Antibody Fv variants against a DUF3788 domain-containing protein

Target, a DUF3788 domain-containing protein: MNWQDAFFQDTKPTFEQINEFINNPLWDKLNKTLVSTYNVEPKLEYSKCSMQRGWNVKYKKRGKSLCTLYPQEGYFKALVIVSESNRVEVDLFINTCCDYIKKIYNEVNFFNGSKWLMIQVDSLLVLNDMLELIKFRA

Starting Fv, numbered sequentially along each chain: VH: QVQLVQSGAEVKKPGASVKVSCKASGYTFTNYFINWVRQAPGQGLEWMGEIIPDSGRAYYDEKFQGRVTMTRDTSISTAYMELSRLRSDDTAVYYCAREAYLLLLLKDYWGQGTTVTVSS VL: DIQMTQSPSFLSASVGDRVTITCRASQSIYSSLAWYQQKPEKAPKRLIYKASTLQSGVPSRFSGSGSGTEFTLTISSLQPEDFATYYCQQLASYPLTFGQGTKLEIK

The two are predicted to dock like this:
């Protein structure tokens, strides 16, 4: 079942329902890590964007996006933004990342001062690299 | 101020079960994961599994699947690890630890360990 | 499962020595590795995470390096309190396996 078919715009899910739909400890790890590290609360928003339609989970700190999370069955996607002001540090960091993260980073160009990385999170390796990328936003 | 306090030493016979407790204080219990790690006498550290206190979900090393159950009681900030059908090679010190590897900024915190001796 | 193999298993050294301990993974774990110190009858304590990042409060004489499948922990000038057993742990894939340990003894 696709996420967008499980919860329509007028049927807002609870965080427990999102967790049960994903049914993956990586989701729990990510959310608890963000809450505890940055003292932030997740926010549910509905997107009509044809590419990412449905309810998503957003984390912000001081008005800046830390990430946007898109539930899937068994995994999730994360949108992480890399500012060009951090390019030198992030470019060095990427060399230590797994091959998937390297590929995503190199395939996306900077546009209007940022890279928008859509990351499929289905392993601890990817989750750990994603969390390191988020530190540059915080 | 973060503290994990474990239950006391246990002596068990083969075939019995043991349930070790780990009481957390000094932090919001449901915001962190608890790992269970054991160490047989003279041997190295062995990861057993982890529990997510908020949801109660646990993930076990397959070698313990079917014999280990990790639970918690959020009302008293306590995690539990129960190991059944004990064998002599289950003799070990059992540790709980608050997971910090994903946070990168935080110090790890460990319980003091619980010695479980399995002998006939 | 990812196997972690440490070498040497035992190491004898004197105060002031430079000590190097090696950890090898059976498959690439990239930089997802932590190092722990354990003193007798005590719980382990993390020294290093993400292969090379020093945990807050850990002396700067400890350093970590490596990526992929080979990793090293270095103690640049051994102190009396550093005699302990050292473990690596991979954090790339469940189960989160430890190396078998390296016991560092006073010469």
């Amino acid at each position: 079942m696709n996420w967008q078919d499980a919860f329509f715009q007028d049927t807002k899910p609870t965080f427990e329902q999102i967790n049960e739909f994903i049914n993956n400890p990586l989701w729990d790890k990510l959310n608890k890590t963000l809450v505890s590290t940055y003292n932030v609360e997740p926010k549910l928003e509905y997107s009509k964007c044809s590419m990412q339609r449905g309810w998503n989970v957003k984390y912000k700190k001081r008005g800046k996006s830390l990430c946007t999370l898109y539930p899937q069955e068994g995994y999730f996607k994360a949108l992480v933004i890399v500012s060009e002001s951090n390019r030198v540090e992030v470019d060095l960091f990427i060399n230590t990342c797994c091959d998937y993260i390297k590929k995503i980073y190199n395939e996306v160009n900077f546009f209007n001062g940022s890279k928008w990385l859509m990351i499929q999170v289905d392993s601890l390796l990817v989750l750990n690299d994603m969390l390191e990328l988020i530190k540059f936003r915080a | 101020q973060v503290q994990l306090v474990q239950s006391g030493a246990e002596v068990k016979k083969p075939g019995a079960s043991v349930k070790v407790s780990c009481k957390a204080s000094g932090y919001t219990f449901t915001n962190y994961f608890i790992n269970w790690v054991r160490q047989a006498p003279g041997q190295g550290l062995e990861w057993m599994g982890e529990i997510i206190p908020d949801s109660g979900r646990a993930y076990y090393d397959e070698k313990f699947q079917g014999r280990v159950t990790m639970t918690r009681d959020t009302s008293i900030s306590t995690a539990y690890m129960e190991l059944s059908r004990l064998r002599s090679d289950d003799t070990a010190v059992y540790y709980c630890a608050r997971e910090a590897y994903l946070l990168l900024l935080l110090k790890d915190y460990w319980g003091q360990g619980t010695t479980v001796t399995v002998s006939s | 499962d990812i196997q972690m193999t440490q070498s040497p298993s035992f190491l004898s050294a004197s105060v002031g020595d430079r000590v190097t301990i090696t950890c090898r993974a059976s498959q690439s774990i990239y930089s997802s590795l932590a190092w722990y110190q354990q003193k007798p009858e005590k719980a382990p304590k993390r020294l290093i995470y993400k292969a090379s990042t020093l945990q807050s409060g850990v002396p700067s004489r400890f350093s970590g390096s490596g990526s992929g499948t080979e990793f090293t922990l270095t103690i640049s000038s051994l102190q009396p309190e550093d005699f302990a057993t050292y473990y690596c742990q991979q954090l790339a894939s469940y189960p989160l396996t430890f190396g078998q340990g390296t016991k560092l003894e006073i010469k």

All structures and outcomes described here were predicted by a model, and none was measured in an experiment.

1. VH Arg57→Asn, in CDR-H2, was predicted to impair binding, so the starting design remained the incumbent, the best design so far. Arginine had formed a hydrogen bond to target Asn19 and a salt bridge with target Asp28. Asparagine hardly reached either, and VH Phe33 also lost its contact with that aspartate. The shorter, neutral side chain probably could not span the gap.

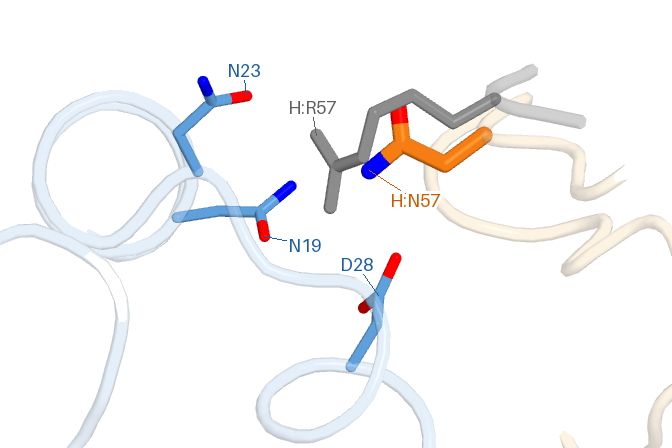
VH Arg57→Asn, with the old side chain in gray, the new one in orange, and target Asn19, Asn23 and Asp28 in blue. The close-ups each come from a single predicted structure, whose polar contacts are dashed; the text counts only contacts that most of the models share.

2. VH Tyr101→His and VH Leu102→Arg, made together in CDR-H3, were predicted to impair binding severely and were dropped. The tyrosine had rested against target Lys29, and the leucine against target Thr33 and Leu131. The variant could not be placed reliably on the target. A charge at a partly nonpolar contact may have been costly, but neither mutation was tested alone.

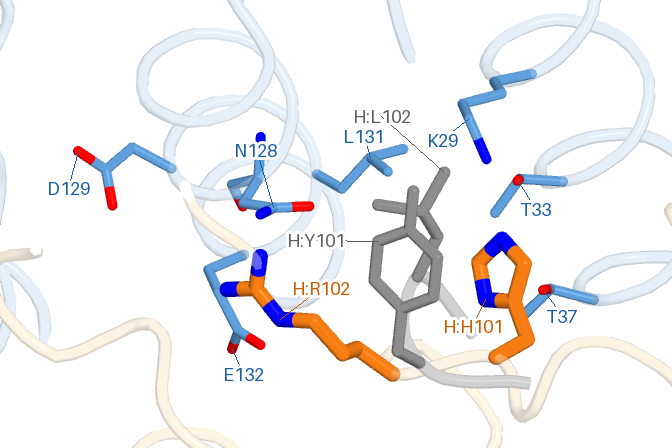
VH Tyr101→His and Leu102→Arg laid onto the incumbent's pose, near target Lys29, Thr33 and Leu131.

3. VL Ser93→Asn, in CDR-L3, was predicted to improve binding and gave a new incumbent. Serine had only grazed target Leu124, whereas asparagine lay against target Ser123. Neighboring VL Ala92 gained a backbone-to-backbone hydrogen bond with target Leu124, although VH Phe33 lost contact with target Asp28. The loop seemed to sit more snugly.

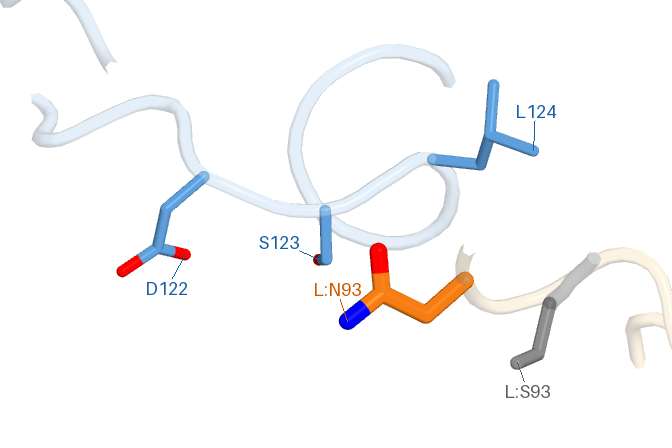
VL Ser93→Asn beside target Asp122, Ser123 and Leu124.

4. The CDR-H3 pair VH Tyr101→Glu and VH Leu106→Gly was predicted to improve binding, and both were carried forward. The tyrosine had by now only brushed target Lys29 and Leu124, while the old leucine and both new residues had no lasting contact. The gains lay nearby, where VH Leu103 met target Lys29 and Leu127, and VH Leu104 met target Leu124. The loop may have rearranged to present these leucines, through either mutation or both.

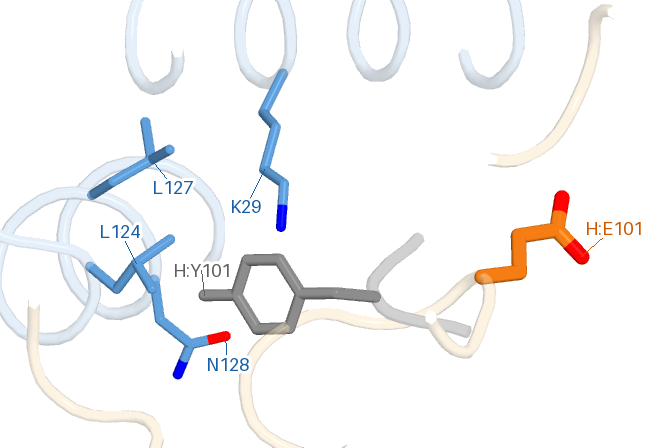
VH Tyr101→Glu with target Lys29, Leu124, Leu127 and Asn128.

5. With VL Tyr94→Leu in CDR-L3, the prediction was impaired binding, and the incumbent stood. Tyrosine had covered target Pro25 and Leu124 and hydrogen-bonded to target Lys29. Leucine kept only the proline contact, suggesting that a nonpolar side chain alone could not replace the ring and its hydroxyl.

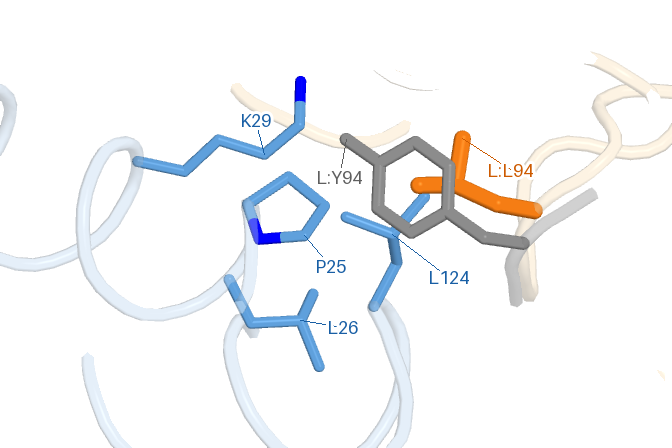
VL Tyr94→Leu among target Pro25, Leu26, Lys29 and Leu124.

6. VL Tyr30→Phe, in CDR-L1, left predicted binding about the same and was not adopted. Tyrosine had touched target Cys98 and Leu125 and hydrogen-bonded to the backbone and side chain of target Asp99. Phenylalanine, lacking the hydroxyl, simply lay against target Cys97 and Leu125. The hydrogen bonds apparently added little, as often happens where water can substitute.

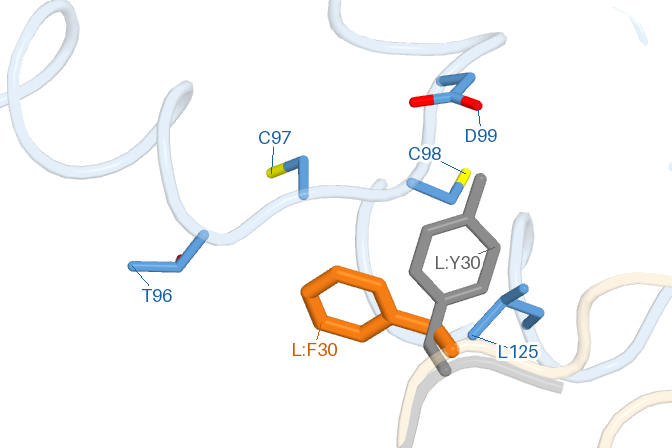
VL Tyr30→Phe near target Cys97, Cys98, Asp99 and Leu125.

7. In CDR-H3, VH Leu103→Met was predicted to impair binding and was set aside. Leucine had nestled among target Lys29, Leu127 and Asn128, but methionine met target Leu131 instead. Target Lys29 also lost its salt bridge with VH Glu99 and its hydrogen bond with VL Tyr94. The branched leucine probably fitted this spot better than a longer, flexible chain.

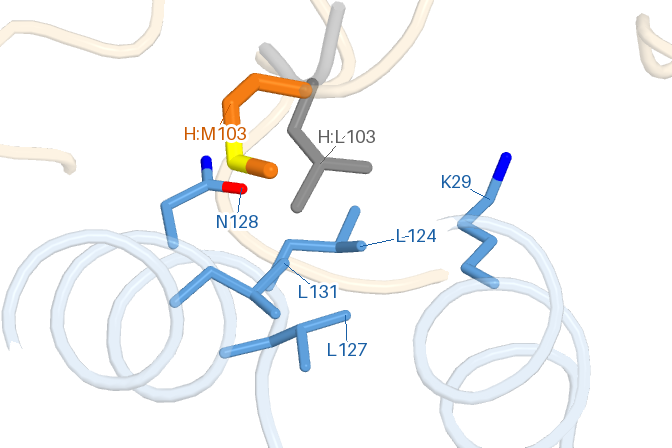
VH Leu103→Met with target Lys29, Leu127, Asn128 and Leu131.

8. VL Tyr30→Pro made no appreciable difference to predicted binding, so the incumbent kept its tyrosine. Proline preserved the contacts with target Cys98 and Leu125 without bonding to target Asp99. Together with the phenylalanine variant, this suggested that modest nonpolar contact sufficed here, even without an aromatic ring.

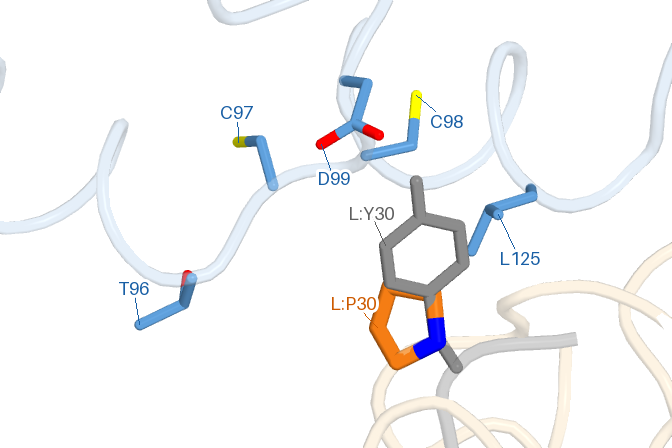
VL Tyr30→Pro near target Cys98, Asp99 and Leu125.

9. The CDR-H2 mutation VH Tyr59→Gln was predicted to impair binding and was rejected. Tyrosine had stretched across target Asn23, Asn24, Pro25 and Asp28, hydrogen-bonding to that aspartate and to the backbone of target Asn24. Glutamine touched only the proline. VH Arg57 gained contacts with target Asn19 and Asn23, but these apparently could not make up for the broad aromatic surface and its hydrogen bonds.

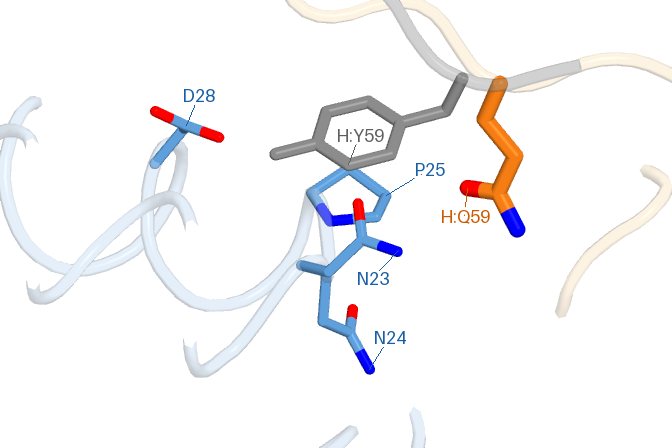
VH Tyr59→Gln beside target Asn23, Asn24, Pro25 and Asp28.

10. For VH Ile52→Val, also in CDR-H2, improved binding was predicted, and the variant became the incumbent. Valine, a carbon smaller, touched target Asp28 as isoleucine had. Yet VH Arg57 lost its salt bridge with that aspartate, and VH Glu99 and VL Tyr94 lost their polar bonds to target Lys29. The contacts did not explain the gain.

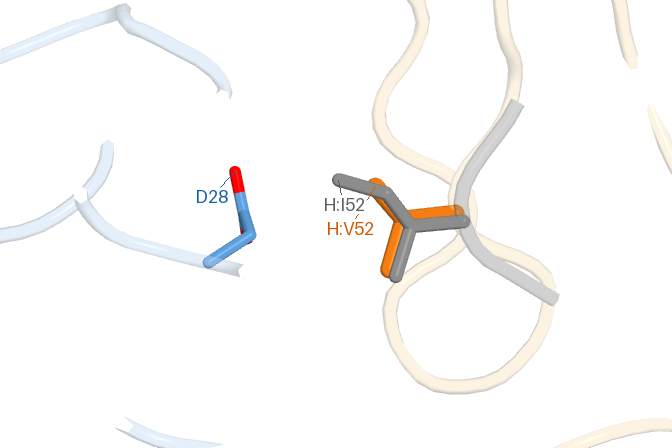
VH Ile52→Val next to target Asp28.

11. Combining VL Tyr30→Met in CDR-L1 with VL Ala92→Tyr in CDR-L3 was predicted to impair binding greatly, and neither was kept. Methionine left the old tyrosine's partners for target Phe93 and Glu132. Alanine's backbone hydrogen bonds with target Leu124 and Leu125 disappeared, while the new tyrosine touched target Leu125 and bonded to target Asn128 and Asp129. The Fv shifted, taking VH Tyr59 off target Asn23, Asn24 and Pro25 and bringing VL Lys50 near the like-charged target Lys135. Bulk at VL position 92 was a plausible cause, though no variant isolated it.

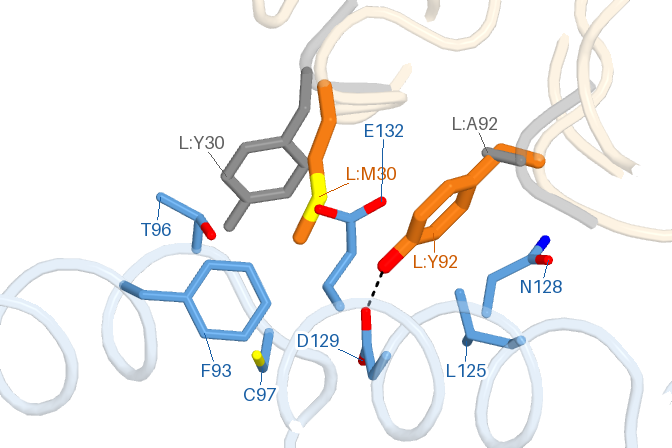
VL Tyr30→Met and Ala92→Tyr, with the old binder laid onto the new pose, near target Phe93, Leu125, Asn128, Asp129 and Glu132.

12. VH Leu105→Val and VH Lys107→Phe, in CDR-H3, were together predicted to improve binding and entered the incumbent. Neither position held a steady contact with the target before or after. However, target Lys29 regained its salt bridge with VH Glu99 and its hydrogen bond with VL Tyr94. The pair may have acted indirectly through loop shape, and their separate shares remained unknown.

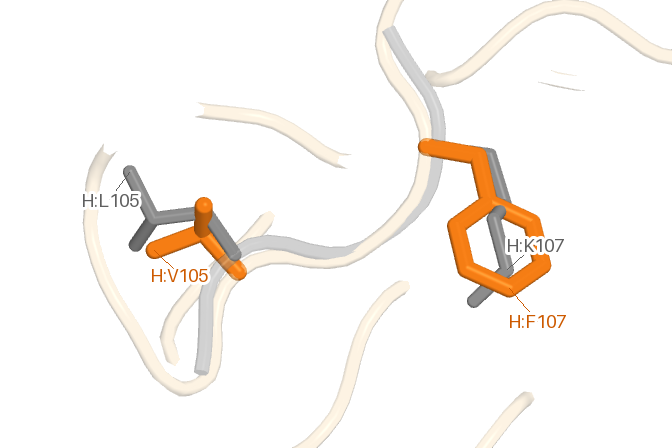
VH Leu105→Val and Lys107→Phe, with no target residue close enough to be drawn.

13. VH Leu103→Lys was predicted to impair binding sharply, so leucine stayed. Lysine abandoned the contacts with target Lys29, Leu127 and Asn128 for a salt bridge with target Glu132, close to the positive target Lys135. VH Asp54 gained a salt bridge with target Lys32, while VL Asn93 lost its hydrogen bond to the backbone of target Asp122. As with methionine, losing leucine's fit seemed costly, and charge repulsion may have added to the penalty.

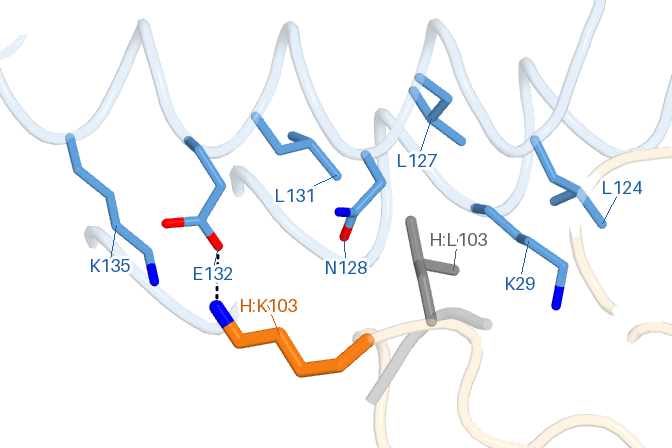
VH Leu103→Lys with target Lys29, Leu127, Asn128, Glu132 and Lys135.

14. A variant carrying VH Arg57→Ile and VL Tyr94→Lys was predicted to have severely impaired binding and was discarded. Arginine had lain along target Asn19 and Glu20 and bonded to target Asn23, while tyrosine had engaged target Pro25, Lys29 and Leu124. No dependable arrangement of the complex emerged. Isoleucine's side chain cannot hydrogen-bond, and the new lysine might have repelled target Lys29, but the effects could not be separated.

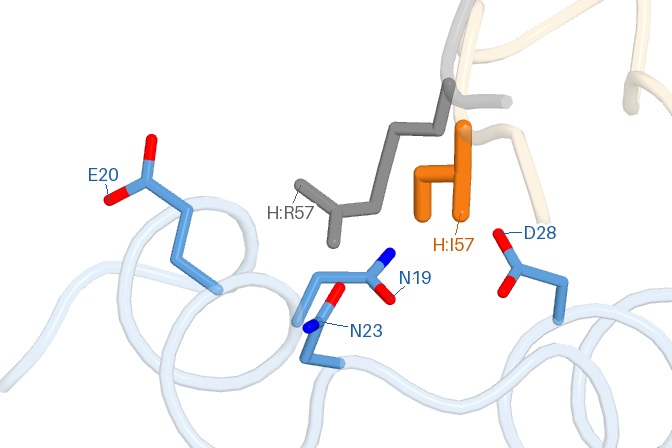
VH Arg57→Ile laid onto the incumbent's pose, near target Asn19, Glu20, Asn23 and Asp28.

15. VL Tyr94→Trp was predicted to impair binding greatly, leaving the incumbent in place. Tryptophan kept the contacts with target Pro25 and Leu124 and added target Leu26, but lost the hydrogen bond to target Lys29. CDR-H2 made some new contacts, yet VH Tyr59 lost target Asn23 and Asn24 and its hydrogen bond to target Asp28. With leucine also disfavored, the site seemed to need tyrosine's particular size and hydroxyl.

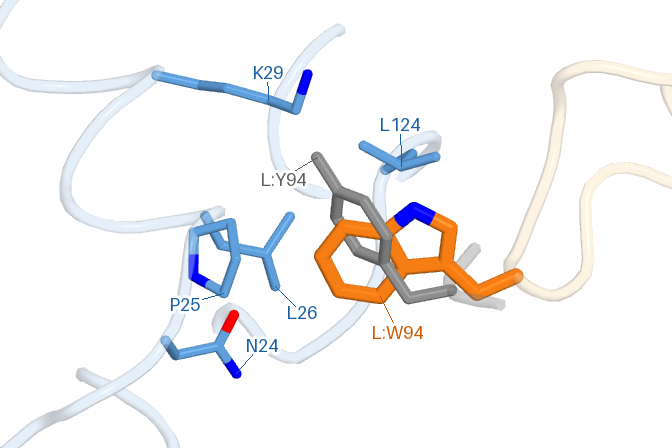
VL Tyr94→Trp among target Pro25, Leu26, Lys29 and Leu124.

16. VL Ser32→Tyr, in CDR-L1, was predicted to impair binding and was not retained. Serine had scarcely reached target Leu125, whereas tyrosine pressed against it and hydrogen-bonded to target Asn128. Meanwhile VH Leu103 lost that asparagine, VH Tyr59 lost target Asn23, and VL Tyr30 lost its bond to the side chain of target Asp99. The added bulk probably disturbed the wider fit.

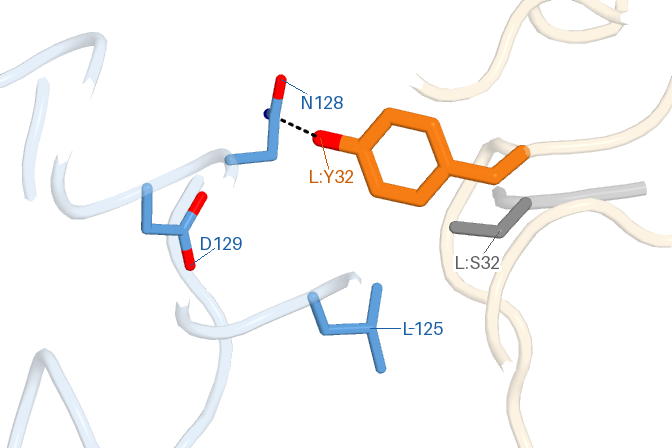
VL Ser32→Tyr beside target Leu125, Asn128 and Asp129.

The best design overall was variant 12, predicted to bind far better than the start and modelled with a confident interface. It carried VH Ile52→Val, Tyr101→Glu, Leu105→Val, Leu106→Gly and Lys107→Phe, together with VL Ser93→Asn.

Final Fv: VH: QVQLVQSGAEVKKPGASVKVSCKASGYTFTNYFINWVRQAPGQGLEWMGEIVPDSGRAYYDEKFQGRVTMTRDTSISTAYMELSRLRSDDTAVYYCAREAELLLVGFDYWGQGTTVTVSS VL: DIQMTQSPSFLSASVGDRVTITCRASQSIYSSLAWYQQKPEKAPKRLIYKASTLQSGVPSRFSGSGSGTEFTLTISSLQPEDFATYYCQQLANYPLTFGQGTKLEIK

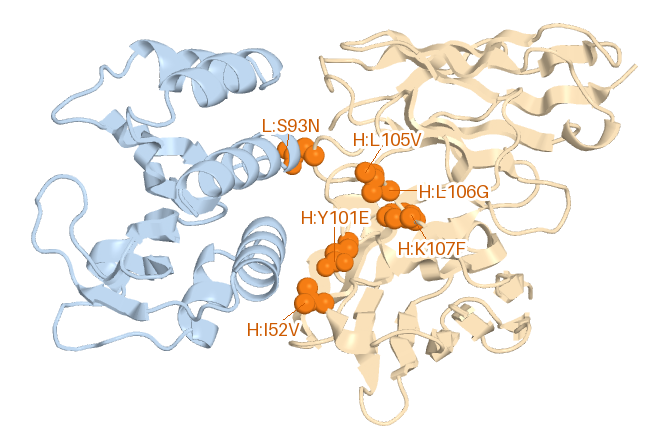
The whole final complex, with the target in pale blue, the binder in pale orange, and side chains that differ from the start as orange spheres.

The predictions favored a binder that engaged both the target's Asn19 to Lys32 stretch and its Asp122 to Asn128 stretch. On the first, target Lys29 was surrounded by the acidic VH Glu50 and Glu99 and the aromatic VH Phe33 and VL Tyr94. Tyrosine was preferred at VL 94 and VH 59, where it combined packing with hydrogen bonding, as were a long, polar arginine at VH 57 and a compact valine at VH 52. On the second, VH Leu103 and Leu104 supplied nonpolar contact, while the small VL Ala92 and polar VL Asn93 bonded to the target's backbone. VL 30 tolerated phenylalanine or proline, and CDR-H3 positions without target contacts still offered gains.

The predictions disfavored shortening VH Arg57, replacing VH Tyr59 or VL Tyr94, putting a long flexible or charged side chain at VH 103, and adding bulk at VL 32 or, less certainly, VL 92. New local contacts tended not to help when they came at the expense of the packing made by VH Tyr59 or VH Leu103.